Engineer: The target is an S-protein homolog from Maleae: MKGTILRQFSYSLLLLVFSICPSTSDIFPGKKHFVRVVNDLEAKRLDVHCYSADDVIDRTLSTKGEQLEFEFRSVVNTYWNCSMNSVVGHVEIEAYISEDPLIDECGGVHCIWNAREDGIYLYRIKHSDYVKKYDWIPKPLRVRSIKRNVRP

The starting binder is a nanobody, numbered sequentially along its chain: QVQLQESGGGLVQAGGSLRLSCAVSGSSFSFSLMGWYRQAPGKQREFVASISYDGLTNYRDSVKGRFTISRDNAKNTVYLQMNSLKPEDTAVYYCNASRIVIVDGAEYTDYWGQGTQVTVSS

Backbone model:
């Protein structure tokens, strides 16, 4: 099931409903989790487009250190993908996948992604370190005129 | 009406310390991310530090080891302890509090304080 988020109740309120309802798996609100994307590019903007089955988050991170963080409830089929665009290139990442080894690698309720000049890094909370997970797909280079012998 | 009020700025000698505070009033909920940005004259506003509701921190490289961010969720307040201050830390410091939550669509909240001046003399 892709990450449809039921709005009307807090985690605490859904636990209340859980106490009186027959099916726990269909109404359980999931645990609170976070995706964070950090612009770690030197003097370059980063355009971020994150999406799930039903929801979209867009943000421009204009300078180094700016960040996007969003909160959601994670259930069995929750996922978030994020596409990123900058002058260094573009990339799409799997920023969160419920019940995936990625969650263990994140090491907490935050999955934190740093966009660096040479790729996209995951911050591993329990190790206090970064691991490169994706390379940028570079934009095509604009080649100046290379036909030196064919000048009109 | 949500308001963020910074305090604790001032004039300090290089090598000195300051503690900034930012109190949030008028909010019925806690913010998932609180932080500090700064802006020196003629420069873009830049990120300094952030802290999530559960205490996960992030710092600009140039302040790591010198600055410490903390928050008191019961008081809806964030702090920035600034040690070993340098003239290049001179700026107006702005508090930020944000929460982006997926409920039925994305709900965005993002508030800024009016700033507090920090001046570090050489």
């Amino acid at each position: 099931m892709k990450g449809t988020i039921l709005r009307q109740f807090s985690y605490s309120l859904l636990l209340l409903v859980f106490s009186i309802c027959p099916s726990t798996s269909d109404i359980f609100p999931g645990k609170k989790h976070f995706v964070r994307v950090v612009n770690d590019l030197e003097a370059k903007r980063l355009d971020v487009h994150c999406y799930s089955a039903d929801d979209v988050i867009d943000r421009t991170l204009s300078t180094k250190g700016e960040q996007l963080e969003f909160e959601f409830r994670s259930v069995v089929n929750t996922y978030w993908n994020c596409s990123m665009n900058s002058v260094v290139g573009h990339v799409e990442i799997e920023a969160y996948i419920s019940e995936d080894p990625l969650i263990d690698e994140c090491g907490g309720v935050h999955c934190i992604w740093n966009a660096r000049e040479d790729g996209i890094y995951l911050y591993r909370i329990k190790h206090s370190d970064y691991v490169k997970k994706y390379d940028w797909i570079p934009k095509p280079l604009r080649v100046r005129s290379i036909k030196r012998n064919v000048r009109p | 009406q949500v308001q963020l009020q910074e305090s604790g700025g001032g004039l300090v000698q290089a090598g000195g310390s300051l503690r900034l505070s930012c109190a949030v009033s008028g909010s019925s909920f806690s913010f998932s991310l609180m932080g500090w940005y700064r802006q020196a004259p003629g420069k873009q506003r830049e990120f300094v530090a952030s802290i999530s509701y559960d205490g996960l921190t992030n710092y600009r490289d140039s302040v790591k080891g010198r600055f410490t961010i903390s928050r008191d969720n019961a008081k809806n307040t964030v702090y920035l302890q600034m040690n070993s201050l340098k003239p290049e830390d001179t700026a107006v410091y702005y508090c930020n509090a944000s929460r982006i939550v997926i409920v039925d669509g994305a709900e965005y909240t993002d508030y800024w304080g009016q700033g507090t001046q920090v001046t570090v003399s050489s």

Where do they meet?

Analyst: Mostly along the target's strands. The binder's CDR3 pairs backbone to backbone with target Glu71 and lies against target Ile57, Phe70, Phe72 and Trp80, while CDR1 and CDR2 sit near target Gln67, Glu69 and His110. All structures and changes in binding here are computed, not measured. Each variant is compared with the template, the best design so far.

Engineer: Take isoleucine in place of Leu33 in CDR1, with serine for Asp104 and arginine for Ala106 in CDR3. Leu33 rests on target Gln67 and Glu69, Asp104 has no lasting contact, and Ala106 grazes target Asp55 through Ile57. Do these substitutions compromise binding?

Analyst: Yes, they are predicted to. Ile33 keeps the same partners and Arg106 meets target Asp55, but binder Leu56 loses target Ile112 and Ile125. No single substitution can be blamed.

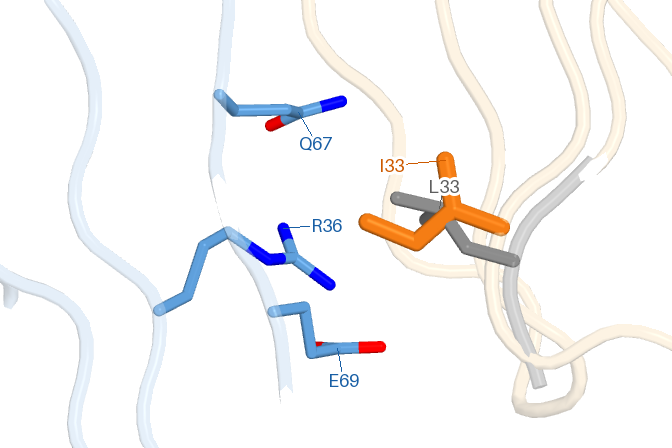
Isoleucine in place of Leu33 near target Arg36, Gln67 and Glu69, with the old side chain gray, the new one orange and target residues blue. In every panel, a dashed line is a polar contact in that particular model; only those that persist from model to model count as bonds in the text.

Engineer: I only have budget for variants that improve binding. Does phenylalanine in place of Ser52 qualify? That CDR2 serine just brushes target Arg36 and His110.

Analyst: It doesn't; predicted binding goes down. The ring reaches target Phe34, Glu69 and His110, but binder Leu33 and Leu56 lose contacts, so it may be displacing its neighbours.

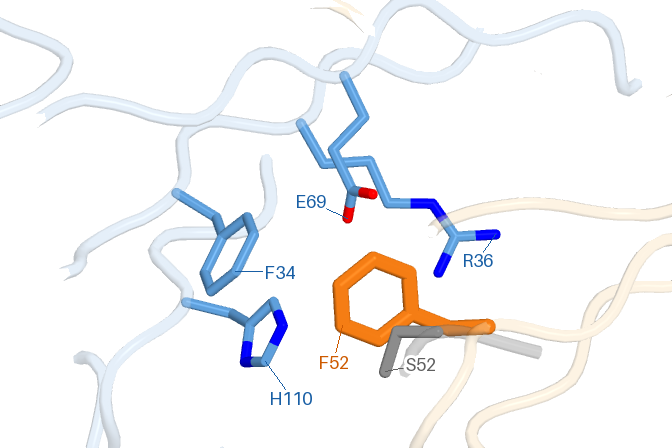
Phenylalanine in place of Ser52, with target Phe34, Arg36, Glu69 and His110.

Engineer: Val103 in CDR3 has no stable target contact. Does isoleucine in its place strengthen or weaken the complex?

Analyst: Neither, in the prediction, so the template stays. Isoleucine finds no partner either, which probably explains why the extra carbon matters little.

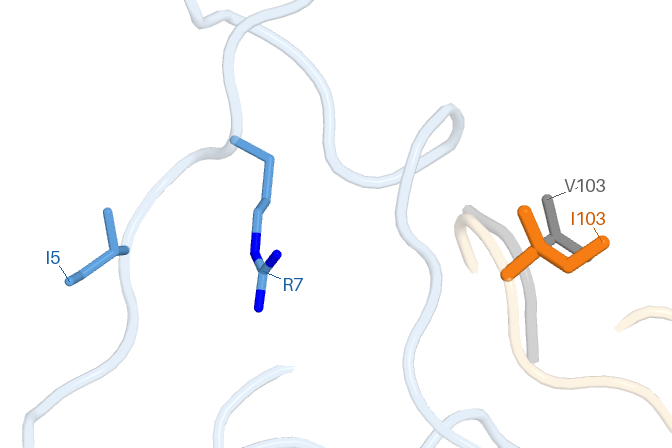
Isoleucine in place of Val103, with target Ile5 and Arg7.

Engineer: Now threonine in place of Ser32, glycine for Asp54 and serine for Tyr108, one in each CDR. Ser32 skims target Phe34, Glu69 and Glu71, Asp54 skims target Val109 and His110, and Tyr108 leans on target Ile57. Is binding compromised?

Analyst: Yes, predicted binding falls sharply, and the binder cannot be placed reliably. Losing the tyrosine ring could contribute, but the three effects can't be separated.

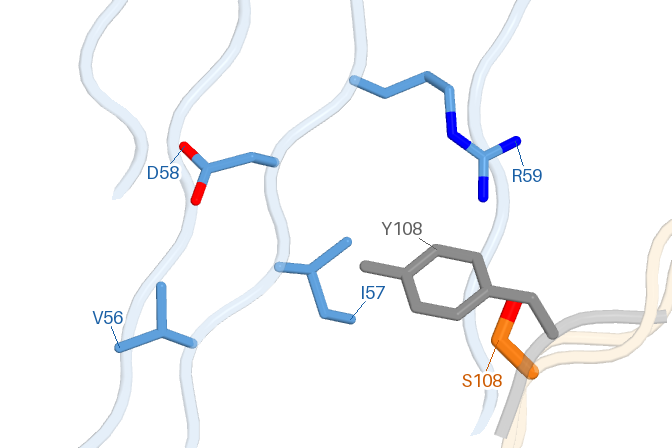
Serine in place of Tyr108, with target Val56, Ile57, Asp58 and Arg59.

Engineer: Ile100 in CDR3 lies against target Phe70 and pairs with the backbone of target Glu71. Does glutamine in its place qualify as an improvement?

Analyst: It doesn't; computed binding drops steeply, leaving no trustworthy arrangement. Glutamine offers the same backbone, so the pairing probably needs support from a hydrophobic side chain against target Phe70.

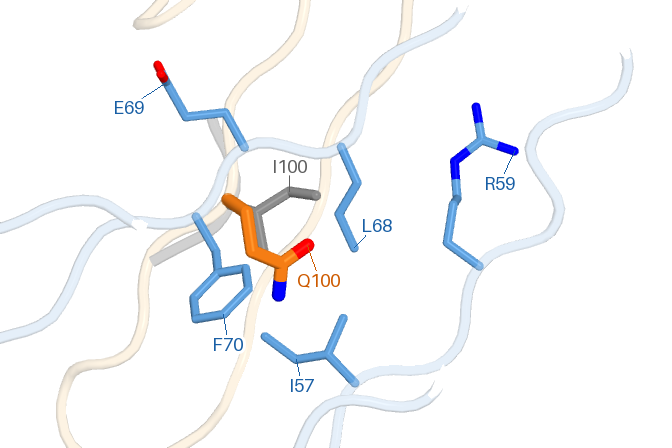
Glutamine in place of Ile100, with target Ile57, Arg59, Leu68, Glu69 and Phe70.

Engineer: What about isoleucine in place of Leu33 alone, where leucine contacts target Gln67 and Glu69? Is the complex stronger or weaker?

Analyst: It is predicted to be stronger, and this becomes the template. Ile33 keeps both partners while CDR2 contacts shift: Ser52 hydrogen-bonds to target Arg36, Asp54 meets target His110, and Leu56 loses its packing. Branching nearer the backbone may seat the loops differently. The earlier loss with Ile33 therefore likely came from Ser104, Arg106 or both.

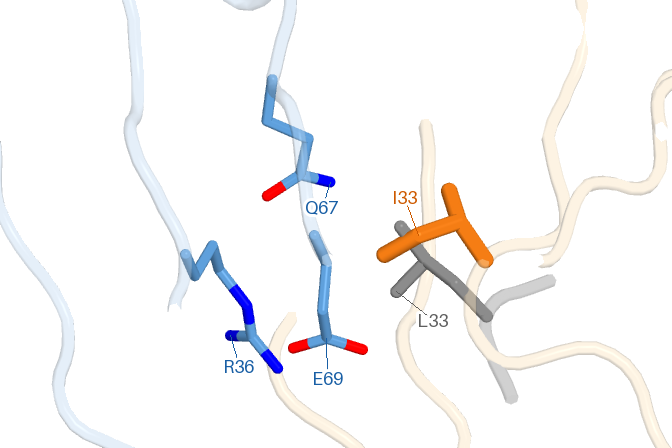
Isoleucine in place of Leu33, with target Arg36, Gln67 and Glu69.

Engineer: Consider phenylalanine in place of Ser52, with valine for both Ile102 and Ala106. Ser52 bonds to target Arg36, Ile102 sits against target Asp55, Ile57, Phe72 and Trp80, and Ala106 grazes target Asp55 through Ile57. Does that compromise binding?

Analyst: Yes, the prediction is weaker. Phe52 lies against target Arg36, Gln67 and Glu69 without the hydrogen bond. Val106 picks up target Asp55 and Ile57, while binder Val102 and Tyr108 lose that isoleucine. Either loop could be responsible.

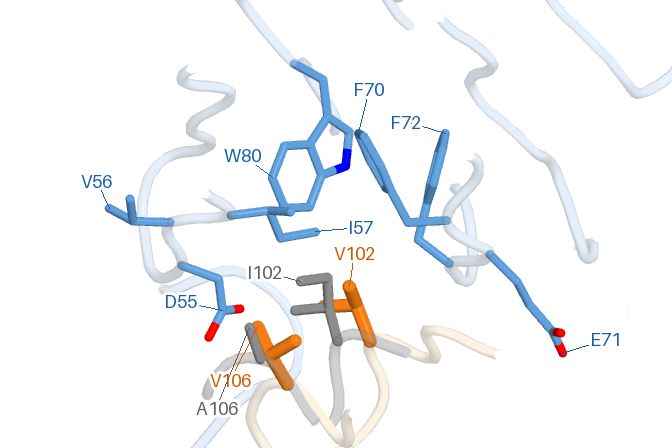
Valine in place of both Ile102 and Ala106, with target Asp55, Ile57, Phe72 and Trp80.

Engineer: Does phenylalanine in place of Ser52 alone earn a share of my budget on this template, where the serine bonds to target Arg36?

Analyst: It doesn't; modelled binding declines. The ring again covers target Arg36, Gln67 and Glu69, a polar patch that probably suits it poorly. The valines aren't needed to produce a loss.

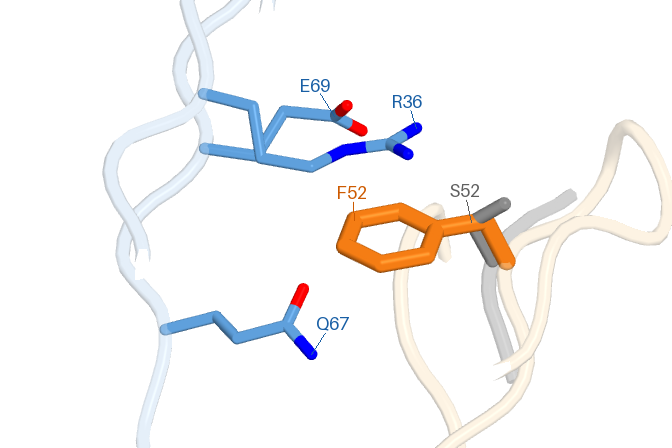
Phenylalanine in place of Ser52, with target Arg36, Gln67 and Glu69.

Engineer: Next is glutamate in place of Asp54 and alanine for Thr57 in CDR2, plus valine for Ile102. Asp54 touches target His110, Thr57 has no steady partner, and Ile102 occupies the patch around target Trp80. Do they strengthen or weaken the complex?

Analyst: They strengthen it in the prediction, and all three enter the template. Glu54 forms a salt bridge with target Arg36, which loses its bond to binder Ser52, and hydrogen-bonds to target His110. Val102 gives up target Phe72 but keeps the other partners. Glutamate's longer reach plausibly helps, despite the like charge of target Glu69 nearby, though its contribution isn't isolated.

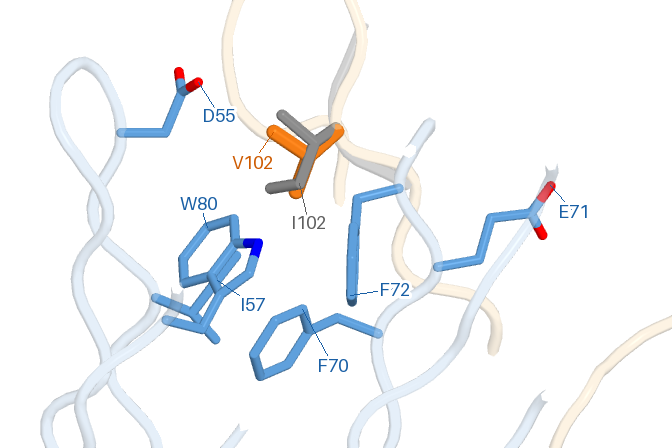
Valine in place of Ile102, with target Asp55, Ile57, Glu71, Phe72 and Trp80.

Engineer: Binder Ser52 now only brushes target Arg36 and Gln67. Does phenylalanine in its place compromise binding here?

Analyst: Yes, it is expected to. The ring contacts target Arg36, Gln67 and Glu69, while binder Ile33 loses target Gln67. With no serine hydrogen bond to the target at stake, bulk looks like the common problem.

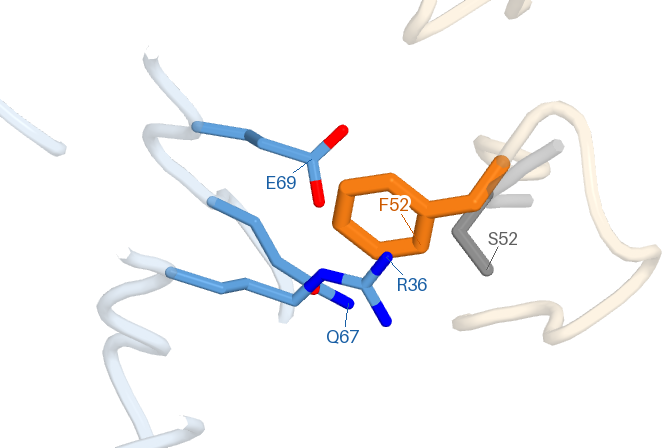
Phenylalanine in place of Ser52, with target Arg36, Gln67 and Glu69.

Engineer: Take tyrosine in place of Ser32, glutamine for Tyr59 in CDR2 and isoleucine for Tyr108. Ser32 rests on target Glu69, Tyr59 skims target Lys64 and Gly65, and Tyr108 contacts target Ile57 and bonds to the backbone of target Asp58. Does this qualify for the budget?

Analyst: It doesn't; predicted binding goes far down. Tyr32 holds no contact, Gln59 stays marginal, and Ile108 merely grazes target Arg59. Lost contacts in both CDR1 and CDR3 may add up.

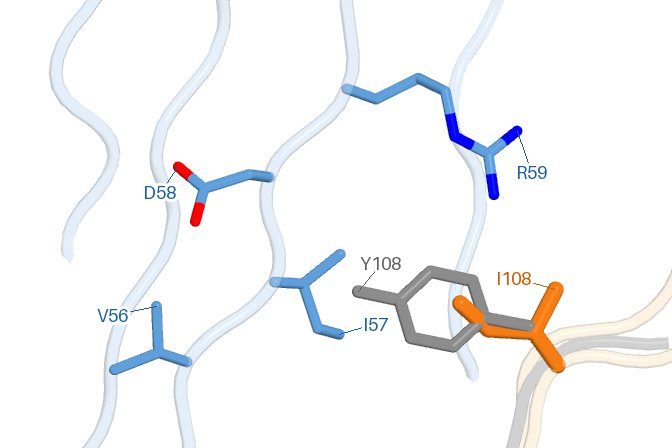
Isoleucine in place of Tyr108, with target Val56, Ile57, Asp58 and Arg59.

Engineer: How about aspartate in place of Glu54, tyrosine for Val102 and phenylalanine for Tyr108? On the target, Glu54 engages Arg36 and His110, Val102 touches Asp55, Ile57 and Trp80, and Tyr108 holds Ile57 and Asp58. Stronger or weaker?

Analyst: Much weaker, as modelled, with no dependable placement to inspect. A shorter acid, a bulkier residue 102 and a missing hydroxyl could each contribute.

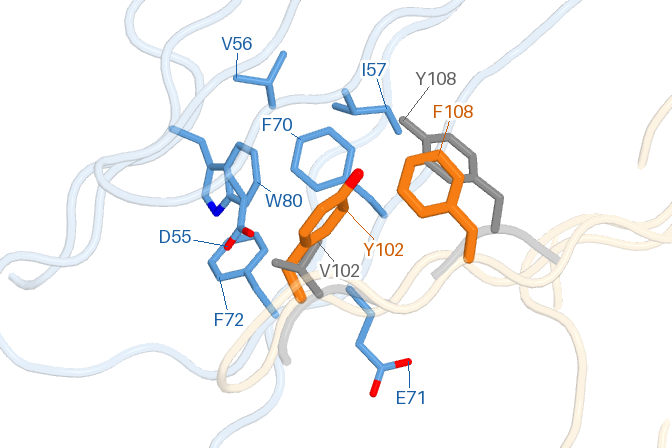
Tyrosine in place of Val102 and phenylalanine in place of Tyr108, with target Asp55, Ile57, Phe72 and Trp80.

Engineer: Leu56 in CDR2 now makes only glancing contact with target Arg36, Gln67 and Ile112. Does alanine in its place compromise binding?

Analyst: No, it's a predicted improvement, and Ala56 joins the template. It still just brushes target Arg36 and Gln67, so the contacts don't explain the gain. Perhaps shedding little-used bulk lets the loop settle.

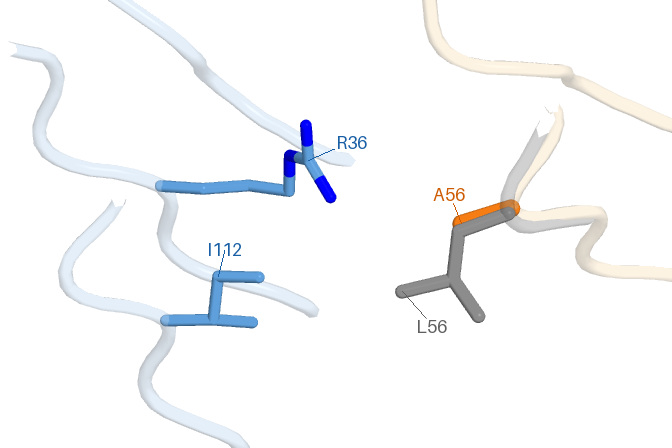
Alanine in place of Leu56, with target Arg36 and Ile112.

Engineer: Ile51 in CDR2 hardly reaches target Gln67. Is tyrosine in its place an improvement I can budget for?

Analyst: It isn't; computed binding falls a long way. Tyr51 has no stable target partner, binder Ser32 leaves target Glu69, and binder Ser50 loses its bond to the backbone of target Gly65. This position usually faces a nanobody's core, so the ring may distort the loop.

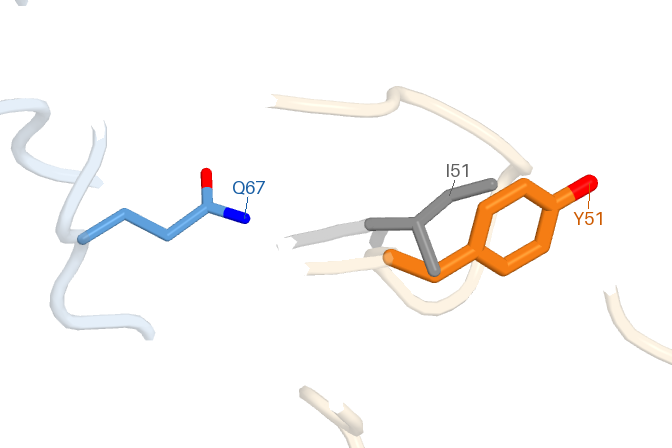
Tyrosine in place of Ile51, with target Gln67.

Engineer: Now lysine in place of Ser32, threonine for Ile33 and glycine for Ser50. Ser32 and Ile33 share target Glu69, Ile33 also touches target Gln67, and Ser50 in CDR2 hydrogen-bonds to target Gly65 and Gln67. Does the complex strengthen or weaken?

Analyst: It is predicted to weaken greatly, and its geometry becomes uncertain. Glycine removes a hydroxyl, threonine offers less nonpolar surface and lysine needs more room, but which matters most is unresolved.

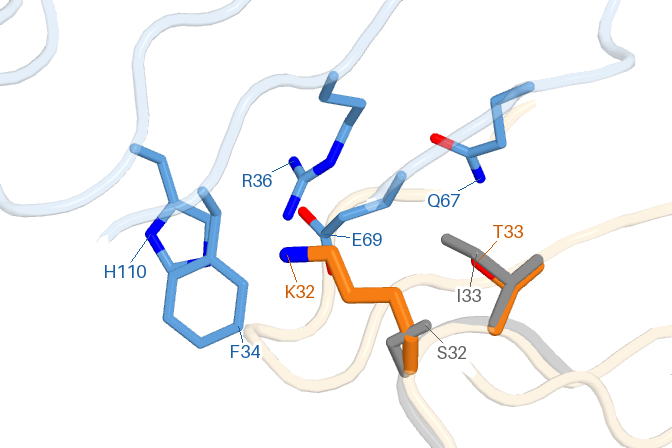
Threonine in place of Ile33 and lysine in place of Ser32, laid onto the template's pose, with target Phe34, Arg36, Gln67, Glu69 and His110.

Engineer: Does tyrosine in place of Val102 alone compromise binding? The valine nestles against target Asp55, Ile57 and Trp80 and pairs with the backbone of target Glu71.

Analyst: Yes, severely in the prediction, and no convincing complex emerges. Isoleucine and valine both fit here, so the ring is probably too large to preserve the backbone pairing.

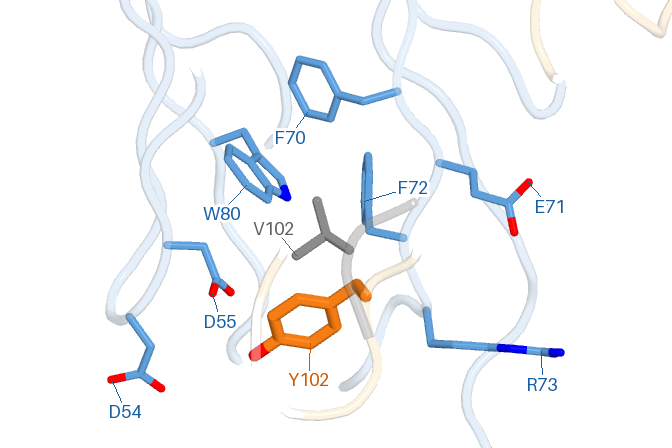
Tyrosine in place of Val102, with target Asp55, Phe70, Glu71, Phe72 and Trp80.

Engineer: Does tyrosine in place of Ser52, which lightly touches target Arg36 and Gln67, qualify as a gain?

Analyst: It doesn't; expected binding drops heavily. The ring presses on both residues, while binder Phe47 loses target Thr63 and binder Ser50 loses its bond to target Gly65. As with phenylalanine, bulk seems to be the trouble, and a hydroxyl doesn't rescue it.

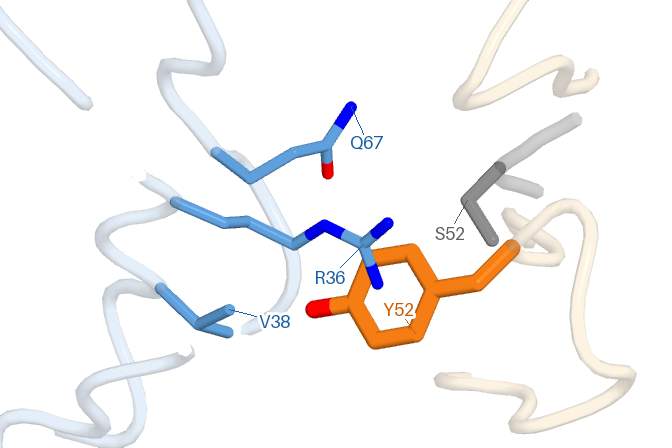
Tyrosine in place of Ser52, with target Arg36, Val38 and Gln67.

Engineer: Binder Tyr108 leans on target Ile57 and bonds to the backbone of target Asp58. Does phenylalanine in its place, alone, strengthen or weaken the complex?

Analyst: It weakens the modelled complex. The ring shifts to target Arg59, the hydrogen bond goes, and binder Val102 also loses target Ile57. The hydroxyl probably anchors this part of CDR3.

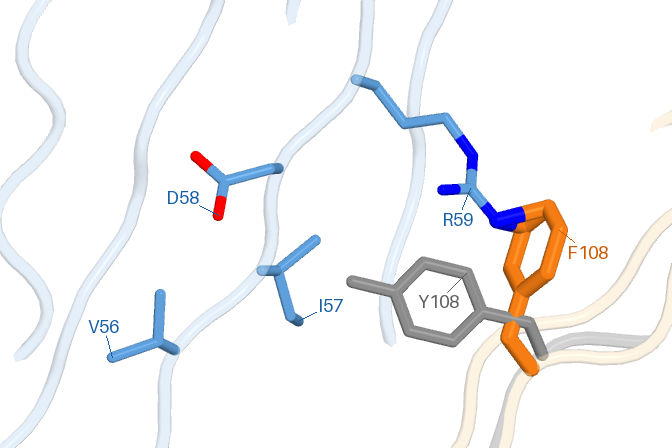
Phenylalanine in place of Tyr108, with target Val56, Ile57, Asp58 and Arg59.

Engineer: Which design comes out best?

Analyst: The one carrying Ile33, Glu54, Ala56, Ala57 and Val102, with a confidently modelled interface and far better predicted binding than the start: QVQLQESGGGLVQAGGSLRLSCAVSGSSFSFSIMGWYRQAPGKQREFVASISYEGAANYRDSVKGRFTISRDNAKNTVYLQMNSLKPEDTAVYYCNASRIVVVDGAEYTDYWGQGTQVTVSS

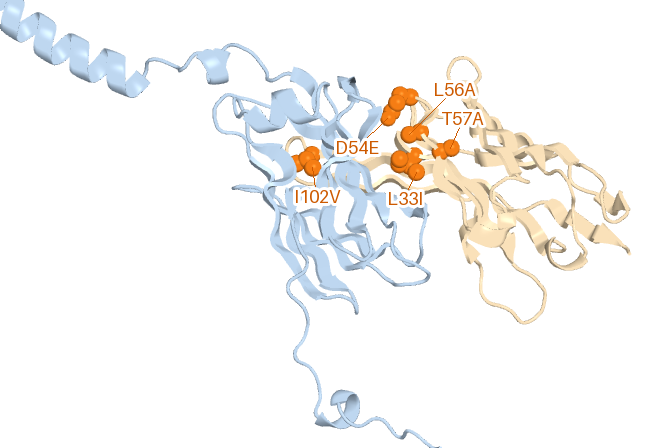
The final complex, with the target pale blue, the binder pale orange and side chains that differ from the start as orange spheres.

Engineer: So what does this target want from a binder?

Analyst: The predictions favor a CDR3 that pairs with the backbone of target Glu71, supported by branched hydrophobic side chains: isoleucine at 100 against target Phe70, and valine or isoleucine at 102 against target Ile57 and Trp80. Binder Arg99 adds a salt bridge to target Glu71, though no variant tests it. Position 108 does best with tyrosine, which supplies both a ring and a hydrogen bond.

Around target Arg36, Gln67 and Glu69, they favor isoleucine at binder position 33 and small residues at 52 and 56. Binder Glu54, reaching target Arg36, and the serines at 32 and 50 also look useful, though that evidence comes from combined substitutions. They argue against glutamine at 100, tyrosine at 51 or 102, and either phenylalanine or tyrosine at 52, where added contacts come with weaker predicted binding.